Scientist: The target is a NUDIX domain-containing protein from the PVC group, with this sequence: MGKELALTYCYCPACGHARESFEPLRPFRCTRCAHATFFGPVSAVGAIVTNSQGQVLLLRRANDPGKGMLGMPGGFVDHGETAEIALKREVLEEIGLTVKSLKYLTSEPNAYVYRGVTLPVLDLFYVVEVEDKPIELVDGEATSWLWTHLGDEILEQLVFVSNRRALTFYRDLH

The starting minibinder is: GRTLVEDLEELQAYLQAQVRRARDRGYDARAHRYQIALDMVERALRNARADPRINGAHLRRGLISYLALFPGRSTDVLYRN

Predicted starting complex, target first:
């Protein structure tokens, strides 16, 4: 879809020296001024929010990519945050609820297109319990929610392959 | 035409304002993102002032690539070359 981030670099941003090699799995390192740019991956978190009935919370996406498809609460880890702090923040921002407990489950690579550039992402997934209060969709990123068991039909509606893999892994353990 | 240094100074001023605005509003992560962008532009500006042999078109393209994932309209200045 979009151009790989590492391949967009043709000249050093610090001094303008022309890039001498395009090794996409290595950082950019300027041979004139020694500037280095590292291309990720970017860290993101996903919350597999569960209830006492063995269901998982999914959100109907309001916007592209994947408008109308399913996702879970989550987002990028900001500078200075642990993954757990980012997870709690994203859950609170998206569904208005405080996390009571969380436990790391698994990670999956992902590719995310932003402004025509493909970012490598590492998604970190946690199983999450939240306070027993009504869900409030507070930031406009989702149009609705559902509590569901994870059947194949539901898994096929997930926007990201990483989410589908993580939820399949969760289902297979339980 | 505007010089490379003049464009970088305009971009620096823009990014300085964005950092200040984000900090005043308590948006620490956004302020940090803008600070990263600002640090790169300031390094480029120091290099441009110190070495007249730097190719301005190449430096603008390098900065456009670096800044593409940062918020705002800062790359508009760099396309004017």
């Amino acid at each position: 879809m979009g151009k790989e981030l590492a391949l967009t670099y043709c000249y050093c941003p610090a001094c303008g020296h022309a890039r001498e090699s395009f090794e996409p799995l290595r950082p950019f390192r300027c041979t004139r001024c020694a500037h280095a740019t590292f291309f990720g991956p970017v860290s993101a978190v996903g919350a597999i929010v569960t209830n006492s009935q063995g269901q998982v919370l999914l959100l109907r996406r309001a916007n592209d990519p994947g408008k109308g498809m399913l996702g879970m609460p989550g987002g990028f880890v900001d500078h200075g945050e642990t993954a757990e702090i980012a997870l709690k923040r994203e859950v609170l921002e998206e569904i208005g609820l405080t996390v009571k407990s969380l436990k790391y489950l698994t990670s999956e690579p992902n590719a995310y297109v932003y402004r025509g550039v493909t970012l490598p992402v590492l998604d970190l997934f946690y199983v999450v319990e939240v306070e027993d209060k009504p869900i409030e969709l507070v930031d406009g990123e989702a149009t609705s929610w559902l509590w569901t068991h994870l059947g194949d039909e539901i898994l096929e509606q997930l926007v990201f392959v990483s989410n589908r893999r993580a939820l399949t892994f969760y289902r297979d353990l339980h | 035409g505007r010089t490379l240094v003049e464009d970088l100074e305009e971009l620096q001023a823009y990014l300085q304002a964005q950092v200040r605005r984000a900090r005043d509003r308590g948006y620490d992560a956004r302020a940090h993102r803008y600070q990263i962008a600002l640090d790169m532009v300031e390094r480029a500006l120091r290099n441009a002032r110190a070495d007249p042999r730097i190719n301005g078109a190449h430096l603008r393209r390098g900065l456009i690539s670096y800044l593409a994932l940062f918020p705002g309209r800062s790359t508009d200045v760099l396309y004017r070359n």

Colleague: All structures and binding outcomes here are predictions, with no experimental measurements behind them.

Scientist: The first trial is Leu59→Phe in the binder's third helix, where leucine rests against the target loop of Pro13, Ala14, Cys15 and Gly16. Does it enhance predicted binding?

Colleague: No, it greatly reduces it. Phenylalanine misses target Pro13, while binder Ile54 loses target Cys15 and binder His58 loses target Gly16. The ring probably fits this loop less well than leucine and disturbs its neighbours.

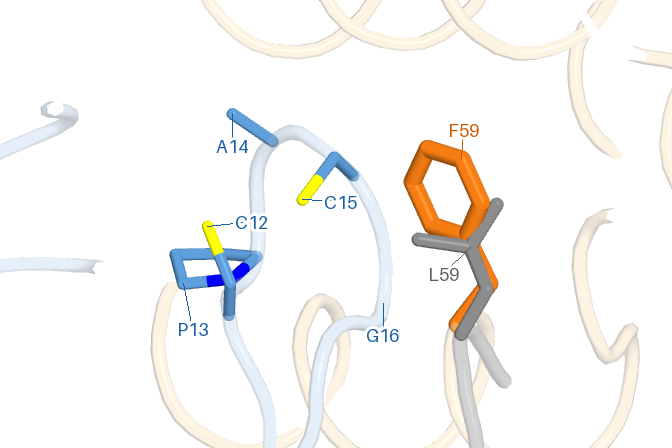
Leu59→Phe, with the old side chain gray, the new one orange and target Cys12 through Gly16 blue. These views use one predicted model apiece and draw its polar contacts as dashes; the text follows the consensus of the predictions, so the two can differ.

Scientist: Does Leu59→Ser, replacing the same leucine against that loop, show enhanced predicted affinity over the starting design?

Colleague: No, it is sharply diminished, and the binder has no reliable placement. With both a larger and a smaller residue faring badly, the site seems to need leucine's nonpolar shape.

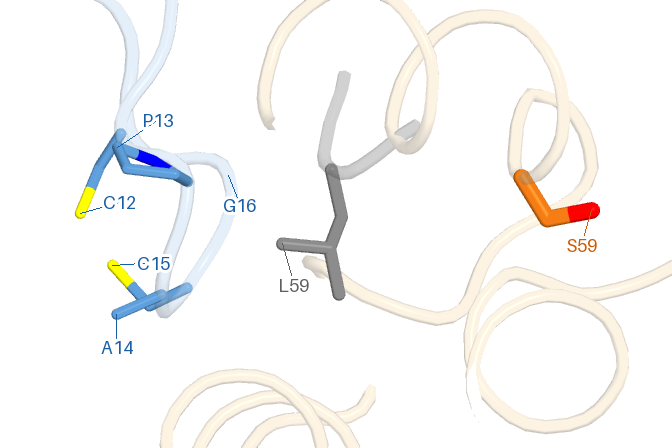
Leu59→Ser overlaid on the earlier pose, beside target Cys12 through Gly16.

Scientist: Next is Leu63→Phe/Ala68→Tyr, in the third helix. Leucine touches target Pro13, and alanine's backbone hydrogen-bonds to target Arg115. Is this predicted to be an improvement?

Colleague: No, a large step backward, leaving the binding arrangement uncertain. Either ring might crowd the interface, but their effects cannot be separated.

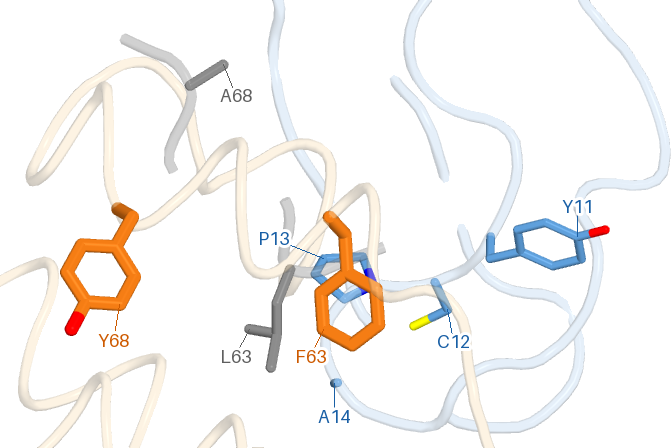
Leu63→Phe/Ala68→Tyr overlaid on the earlier pose, with target Tyr11 through Ala14.

Scientist: Ala44, in the binder's second helix, only grazes target Pro13 and Ala14. Does Ala44→Phe compromise modelled binding?

Colleague: Yes, severely, and no dependable complex emerges. Alanine's light contact may mark a tight gap with no room for a ring.

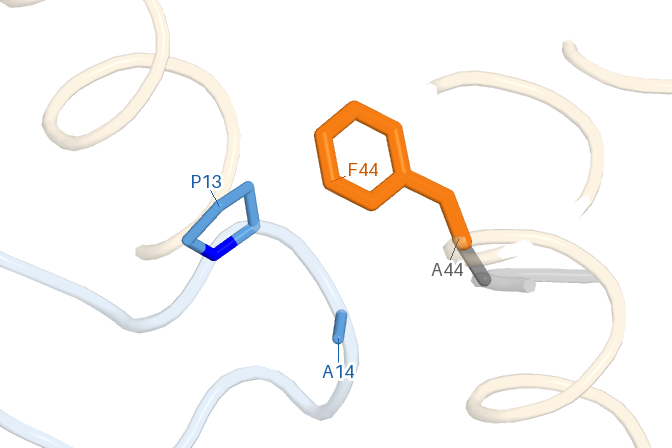
Ala44→Phe overlaid on the earlier pose, beside target Pro13 and Ala14.

Scientist: Gly62, in the binder's third helix, brushes target Tyr11, Cys12 and Pro13. Does Gly62→Phe enhance predicted binding?

Colleague: No, it reduces it greatly, and the binder's position becomes unclear. Having no side chain probably lets glycine bring the helix close to the target loop, an approach phenylalanine would block.

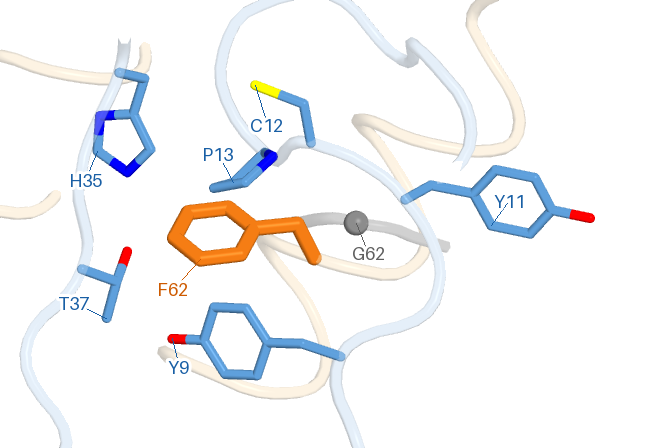
Gly62→Phe overlaid on the earlier pose, with target Tyr9, Tyr11, Cys12, Pro13, His35 and Thr37.

Scientist: His32→Ala/Ala44→Ile alters the second helix. Histidine contacts and hydrogen-bonds to target His79, while alanine skims target Pro13 and Ala14. Is expected affinity enhanced?

Colleague: No, much diminished, with no trustworthy placement. Removing the hydrogen-bonding ring, crowding the loop with a branched side chain, or both could be responsible.

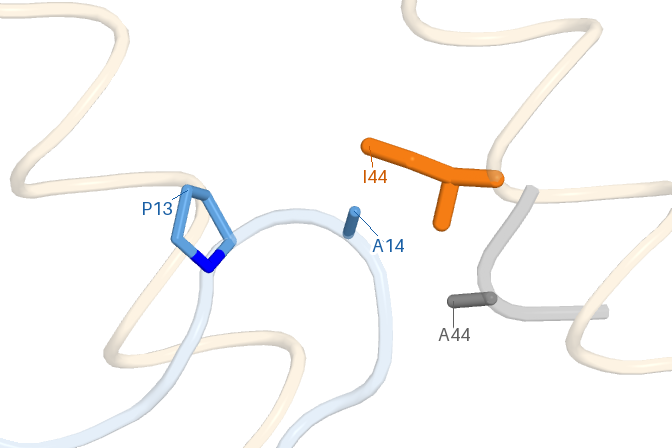
The Ala44→Ile change beside target Pro13 and Ala14.

Scientist: Is Ala44→Leu alone, at that same light contact, predicted to improve on the best design so far?

Colleague: No, it is a big step backward, again without a convincing complex. Leucine generally suits helices, so this result and the phenylalanine one point toward size as the problem.

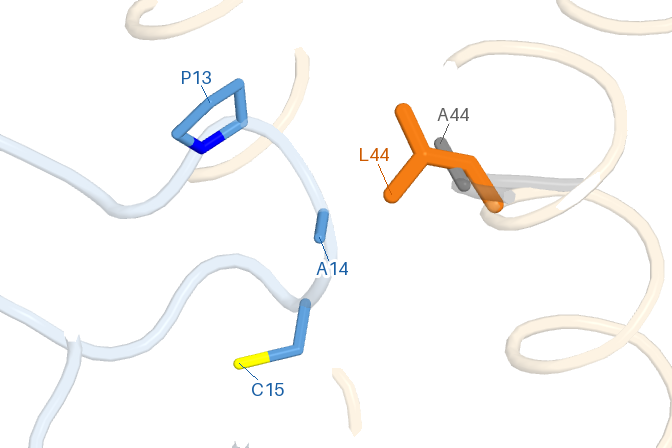
Ala44→Leu overlaid on the earlier pose, beside target Pro13, Ala14 and Cys15.

Scientist: Binder Met40, in the second helix, lies against target Pro13, Ala14 and His35. Binder Tyr66, in the third, meets target Tyr9 and Pro13. Does Met40→Tyr/Tyr66→Ile compromise predicted binding?

Colleague: Yes, heavily, and the new contacts are uncertain. Flexible methionine and flat tyrosine may fit around target Pro13 in a way their replacements cannot, though neither change can be blamed alone.

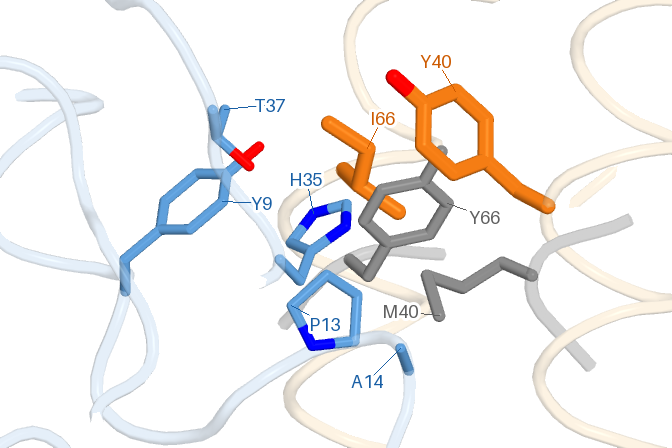
Met40→Tyr/Tyr66→Ile with target Tyr9, Pro13, Ala14, His35 and Thr37.

Scientist: Binder Ala29, in the second helix, touches target Asp78, and binder His58, in the third, touches target Tyr11 and Gly16. Does Ala29→Asn/His58→Asp enhance modelled binding?

Colleague: Yes, it does, and both changes carry forward. Asparagine keeps the contact with target Asp78 and adds a hydrogen bond to the backbone of target His79, while aspartate retains histidine's partners. The amide's new bond is a plausible reason, but this trial does not isolate it.

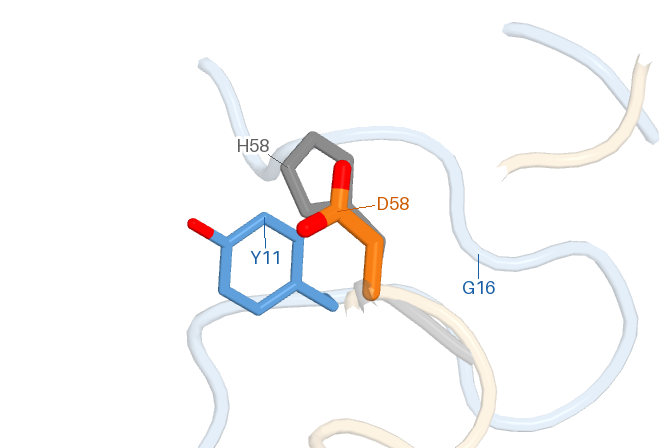
The His58→Asp change beside target Tyr11 and Gly16.

Scientist: Tyr66→Arg replaces the binder ring lying against target Tyr9 and Pro13. Is predicted affinity enhanced over the best design so far?

Colleague: No, greatly diminished, with no well-defined arrangement. Aromatic rings pack well against proline and other rings, and a flexible, charged chain is probably a poor substitute.

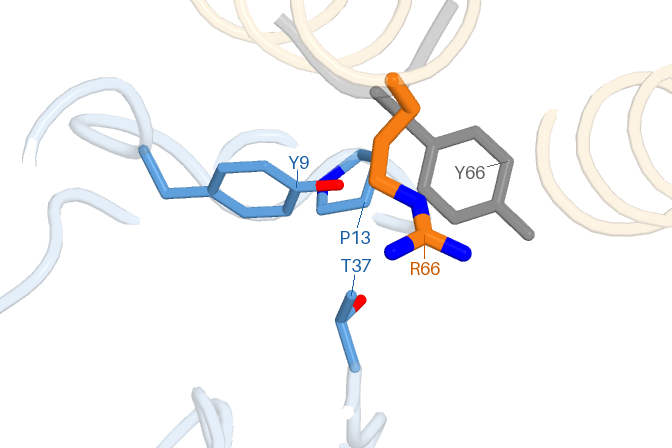
Tyr66→Arg overlaid on the earlier pose, with target Tyr9, Pro13 and Thr37.

Scientist: Ile54→Phe/Tyr66→His changes that tyrosine along with a binder loop residue touching target Cys15. Is it a predicted improvement?

Colleague: No, a major step backward, and the binder cannot be placed reliably. Histidine is smaller and more polar than tyrosine, and phenylalanine is bulkier than isoleucine. Either could spoil the fit.

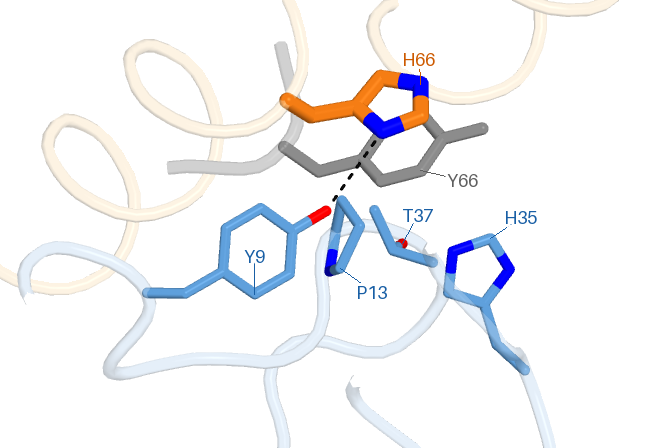
The Tyr66→His change with target Tyr9, Pro13, His35 and Thr37.

Scientist: Leu69, in the loop after the binder's third helix, contacts target Leu5, Tyr114, Val117 and Leu119. Does Leu69→Pro compromise computed binding?

Colleague: No, it is an improvement, and it carries forward. Proline keeps only target Leu5, but nearby contacts shift. Binder Ser65 now rests against target Thr8, and target Arg115 hydrogen-bonds to the backbone of binder Gly72 instead of Ala68. Proline restricts the backbone, so a more favorable loop shape may outweigh the lost packing.

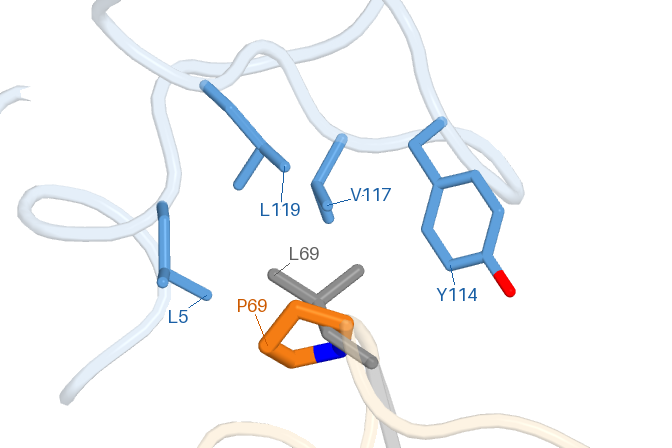
Leu69→Pro with target Leu5, Tyr114, Val117 and Leu119.

Scientist: Arg43, in the binder's second helix, touches target Ala14 and hydrogen-bonds to target His35. Does Arg43→Phe enhance predicted binding?

Colleague: No, it reduces it sharply. The ring still touches target Ala14 but cannot make that hydrogen bond, and binder Asn29 also loses its bond to the backbone of target His79. Arginine's polar tip may help position the whole helix.

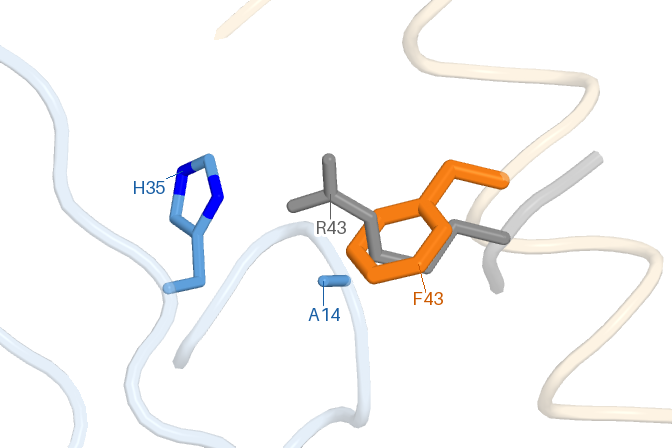
Arg43→Phe beside target Ala14 and His35.

Scientist: Gln12, in the binder's first helix, has no consistent contact with the target. Does Gln12→Arg show enhanced expected affinity?

Colleague: No, it is comparable, so glutamine stays. Arginine finds no lasting partner either, presumably because the position lies away from the interface.

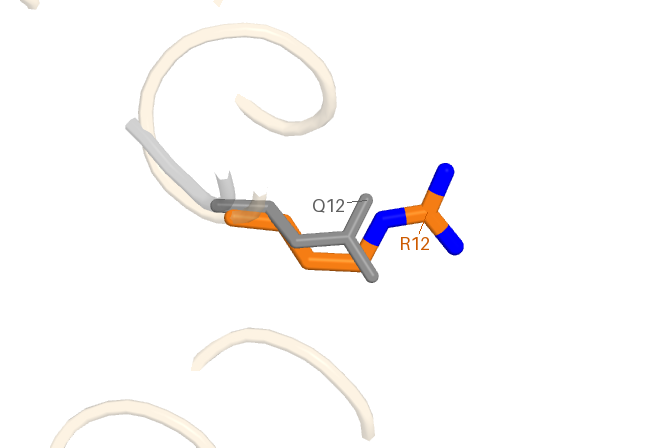
Gln12→Arg, with no target residue close enough to be drawn.

Scientist: In Ala44→Val/Phe70→Ile, the alanine grazes target Pro13 and Ala14, and the phenylalanine, in a binder loop, just reaches target Arg115. Is the pair predicted to be an improvement?

Colleague: No, a large step backward, with no credible placement. That fits the suspected crowding at binder position 44, although the loop change may also contribute.

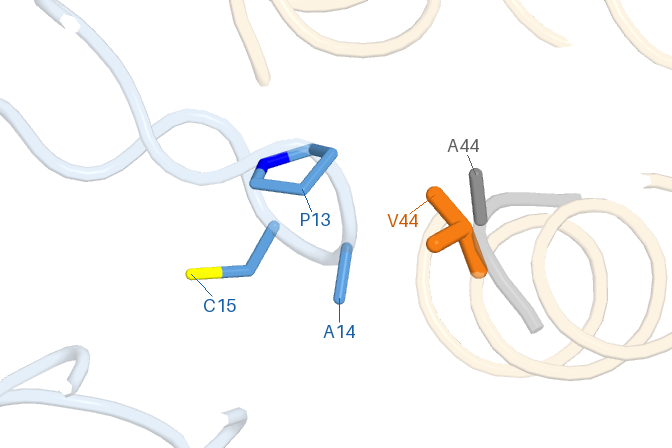
The Ala44→Val change overlaid on the earlier pose, beside target Pro13, Ala14 and Cys15.

Scientist: Ser65, in the binder's third helix, touches target Thr8 and Tyr9 and hydrogen-bonds to that threonine's backbone and side chain. Does Ser65→Ala compromise modelled binding?

Colleague: No, it roughly matches the best design so far, which keeps serine. Alanine preserves the packing without the hydrogen bonds. Perhaps those bonds only repay the cost of taking the hydroxyl out of water.

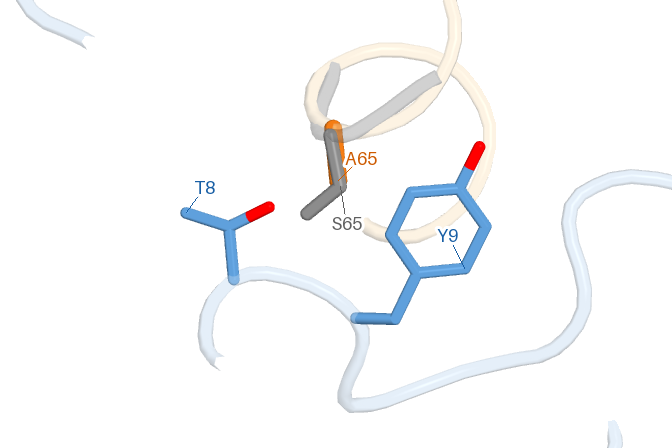
Ser65→Ala beside target Thr8 and Tyr9.

Scientist: Binder Asn29 now touches and hydrogen-bonds to target Asp78, besides bonding to the backbone of target His79. Does Asn29→Ala enhance predicted binding?

Colleague: No, it reduces it, so asparagine stays. Alanine still touches target Asp78 but loses the hydrogen bonds. Since binder Asp58 is unchanged, this isolates a benefit from asparagine, probably through its amide.

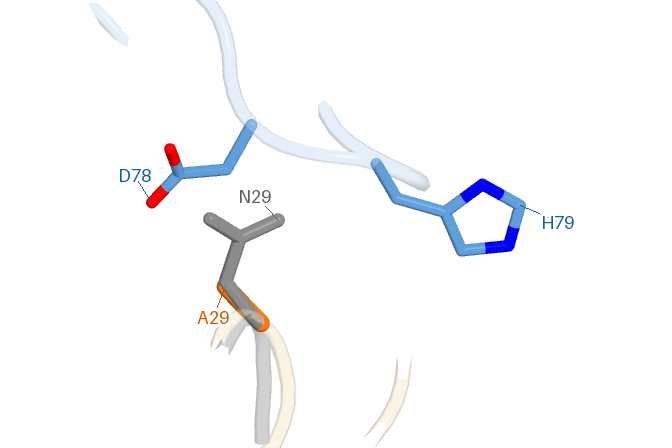
Asn29→Ala beside target Asp78 and His79.

Scientist: Ile54→Asp replaces the binder loop residue resting on target Cys15. Is computed affinity enhanced?

Colleague: No, strongly diminished, and the binding arrangement is unresolved. A charged carboxylate probably cannot stand in for nonpolar packing against that cysteine.

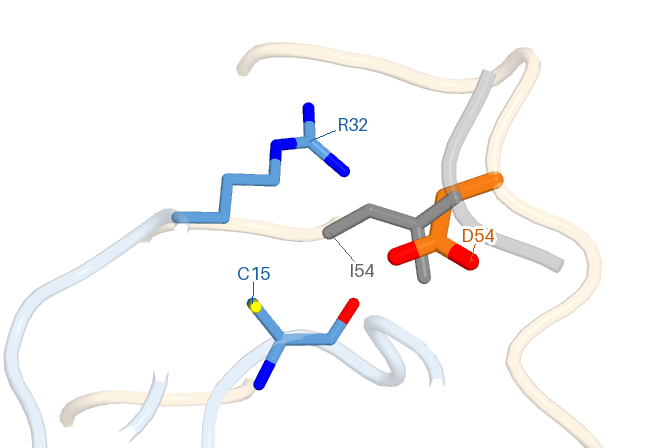
Ile54→Asp overlaid on the earlier pose, with target Cys15 and Arg32.

Scientist: Which design is best overall?

Colleague: The one carrying Ala29→Asn/His58→Asp/Leu69→Pro. It is predicted to bind far better than the start, with a confidently modelled interface. Its sequence is: GRTLVEDLEELQAYLQAQVRRARDRGYDNRAHRYQIALDMVERALRNARADPRINGADLRRGLISYLAPFPGRSTDVLYRN

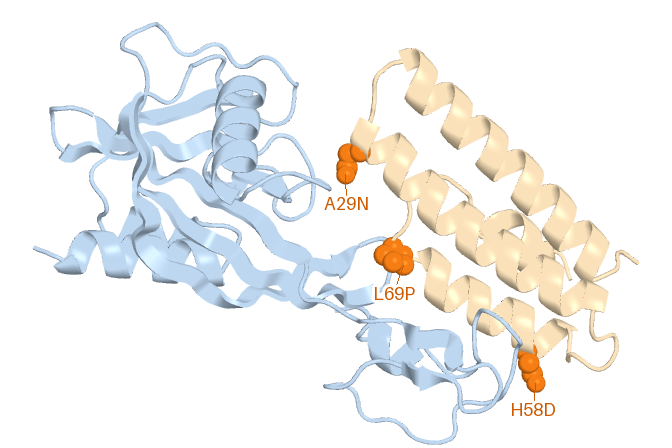
The final complex, with the target pale blue, the binder pale orange and Ala29→Asn/His58→Asp/Leu69→Pro as orange spheres.

Scientist: What does this target want from a binder?

Colleague: The predictions favor a snug, largely nonpolar fit around the target loop from Tyr9 to Gly16. On the binder, that means leucine at 59, tyrosine's ring at 66 and isoleucine at 54, with tiny Ala44 and Gly62 where space appears tight. Binder Met40 and Leu63 line this patch too, though neither is changed alone.

They also favor hydrogen-bonding side chains nearby: binder Arg43 for target His35, and binder Asn29 for target Asp78 and His79. Binder His32 may help there as well, while the separate value of binder Asp58 is unknown. Proline is preferred to leucine at binder position 69, and serine or alanine serves at 65.

The changes to avoid, on these predictions, are adding bulk at binder positions 44 or 62, resizing Leu59, putting aspartate at 54 or arginine at 66, and trading Arg43's polar tip for a nonpolar ring.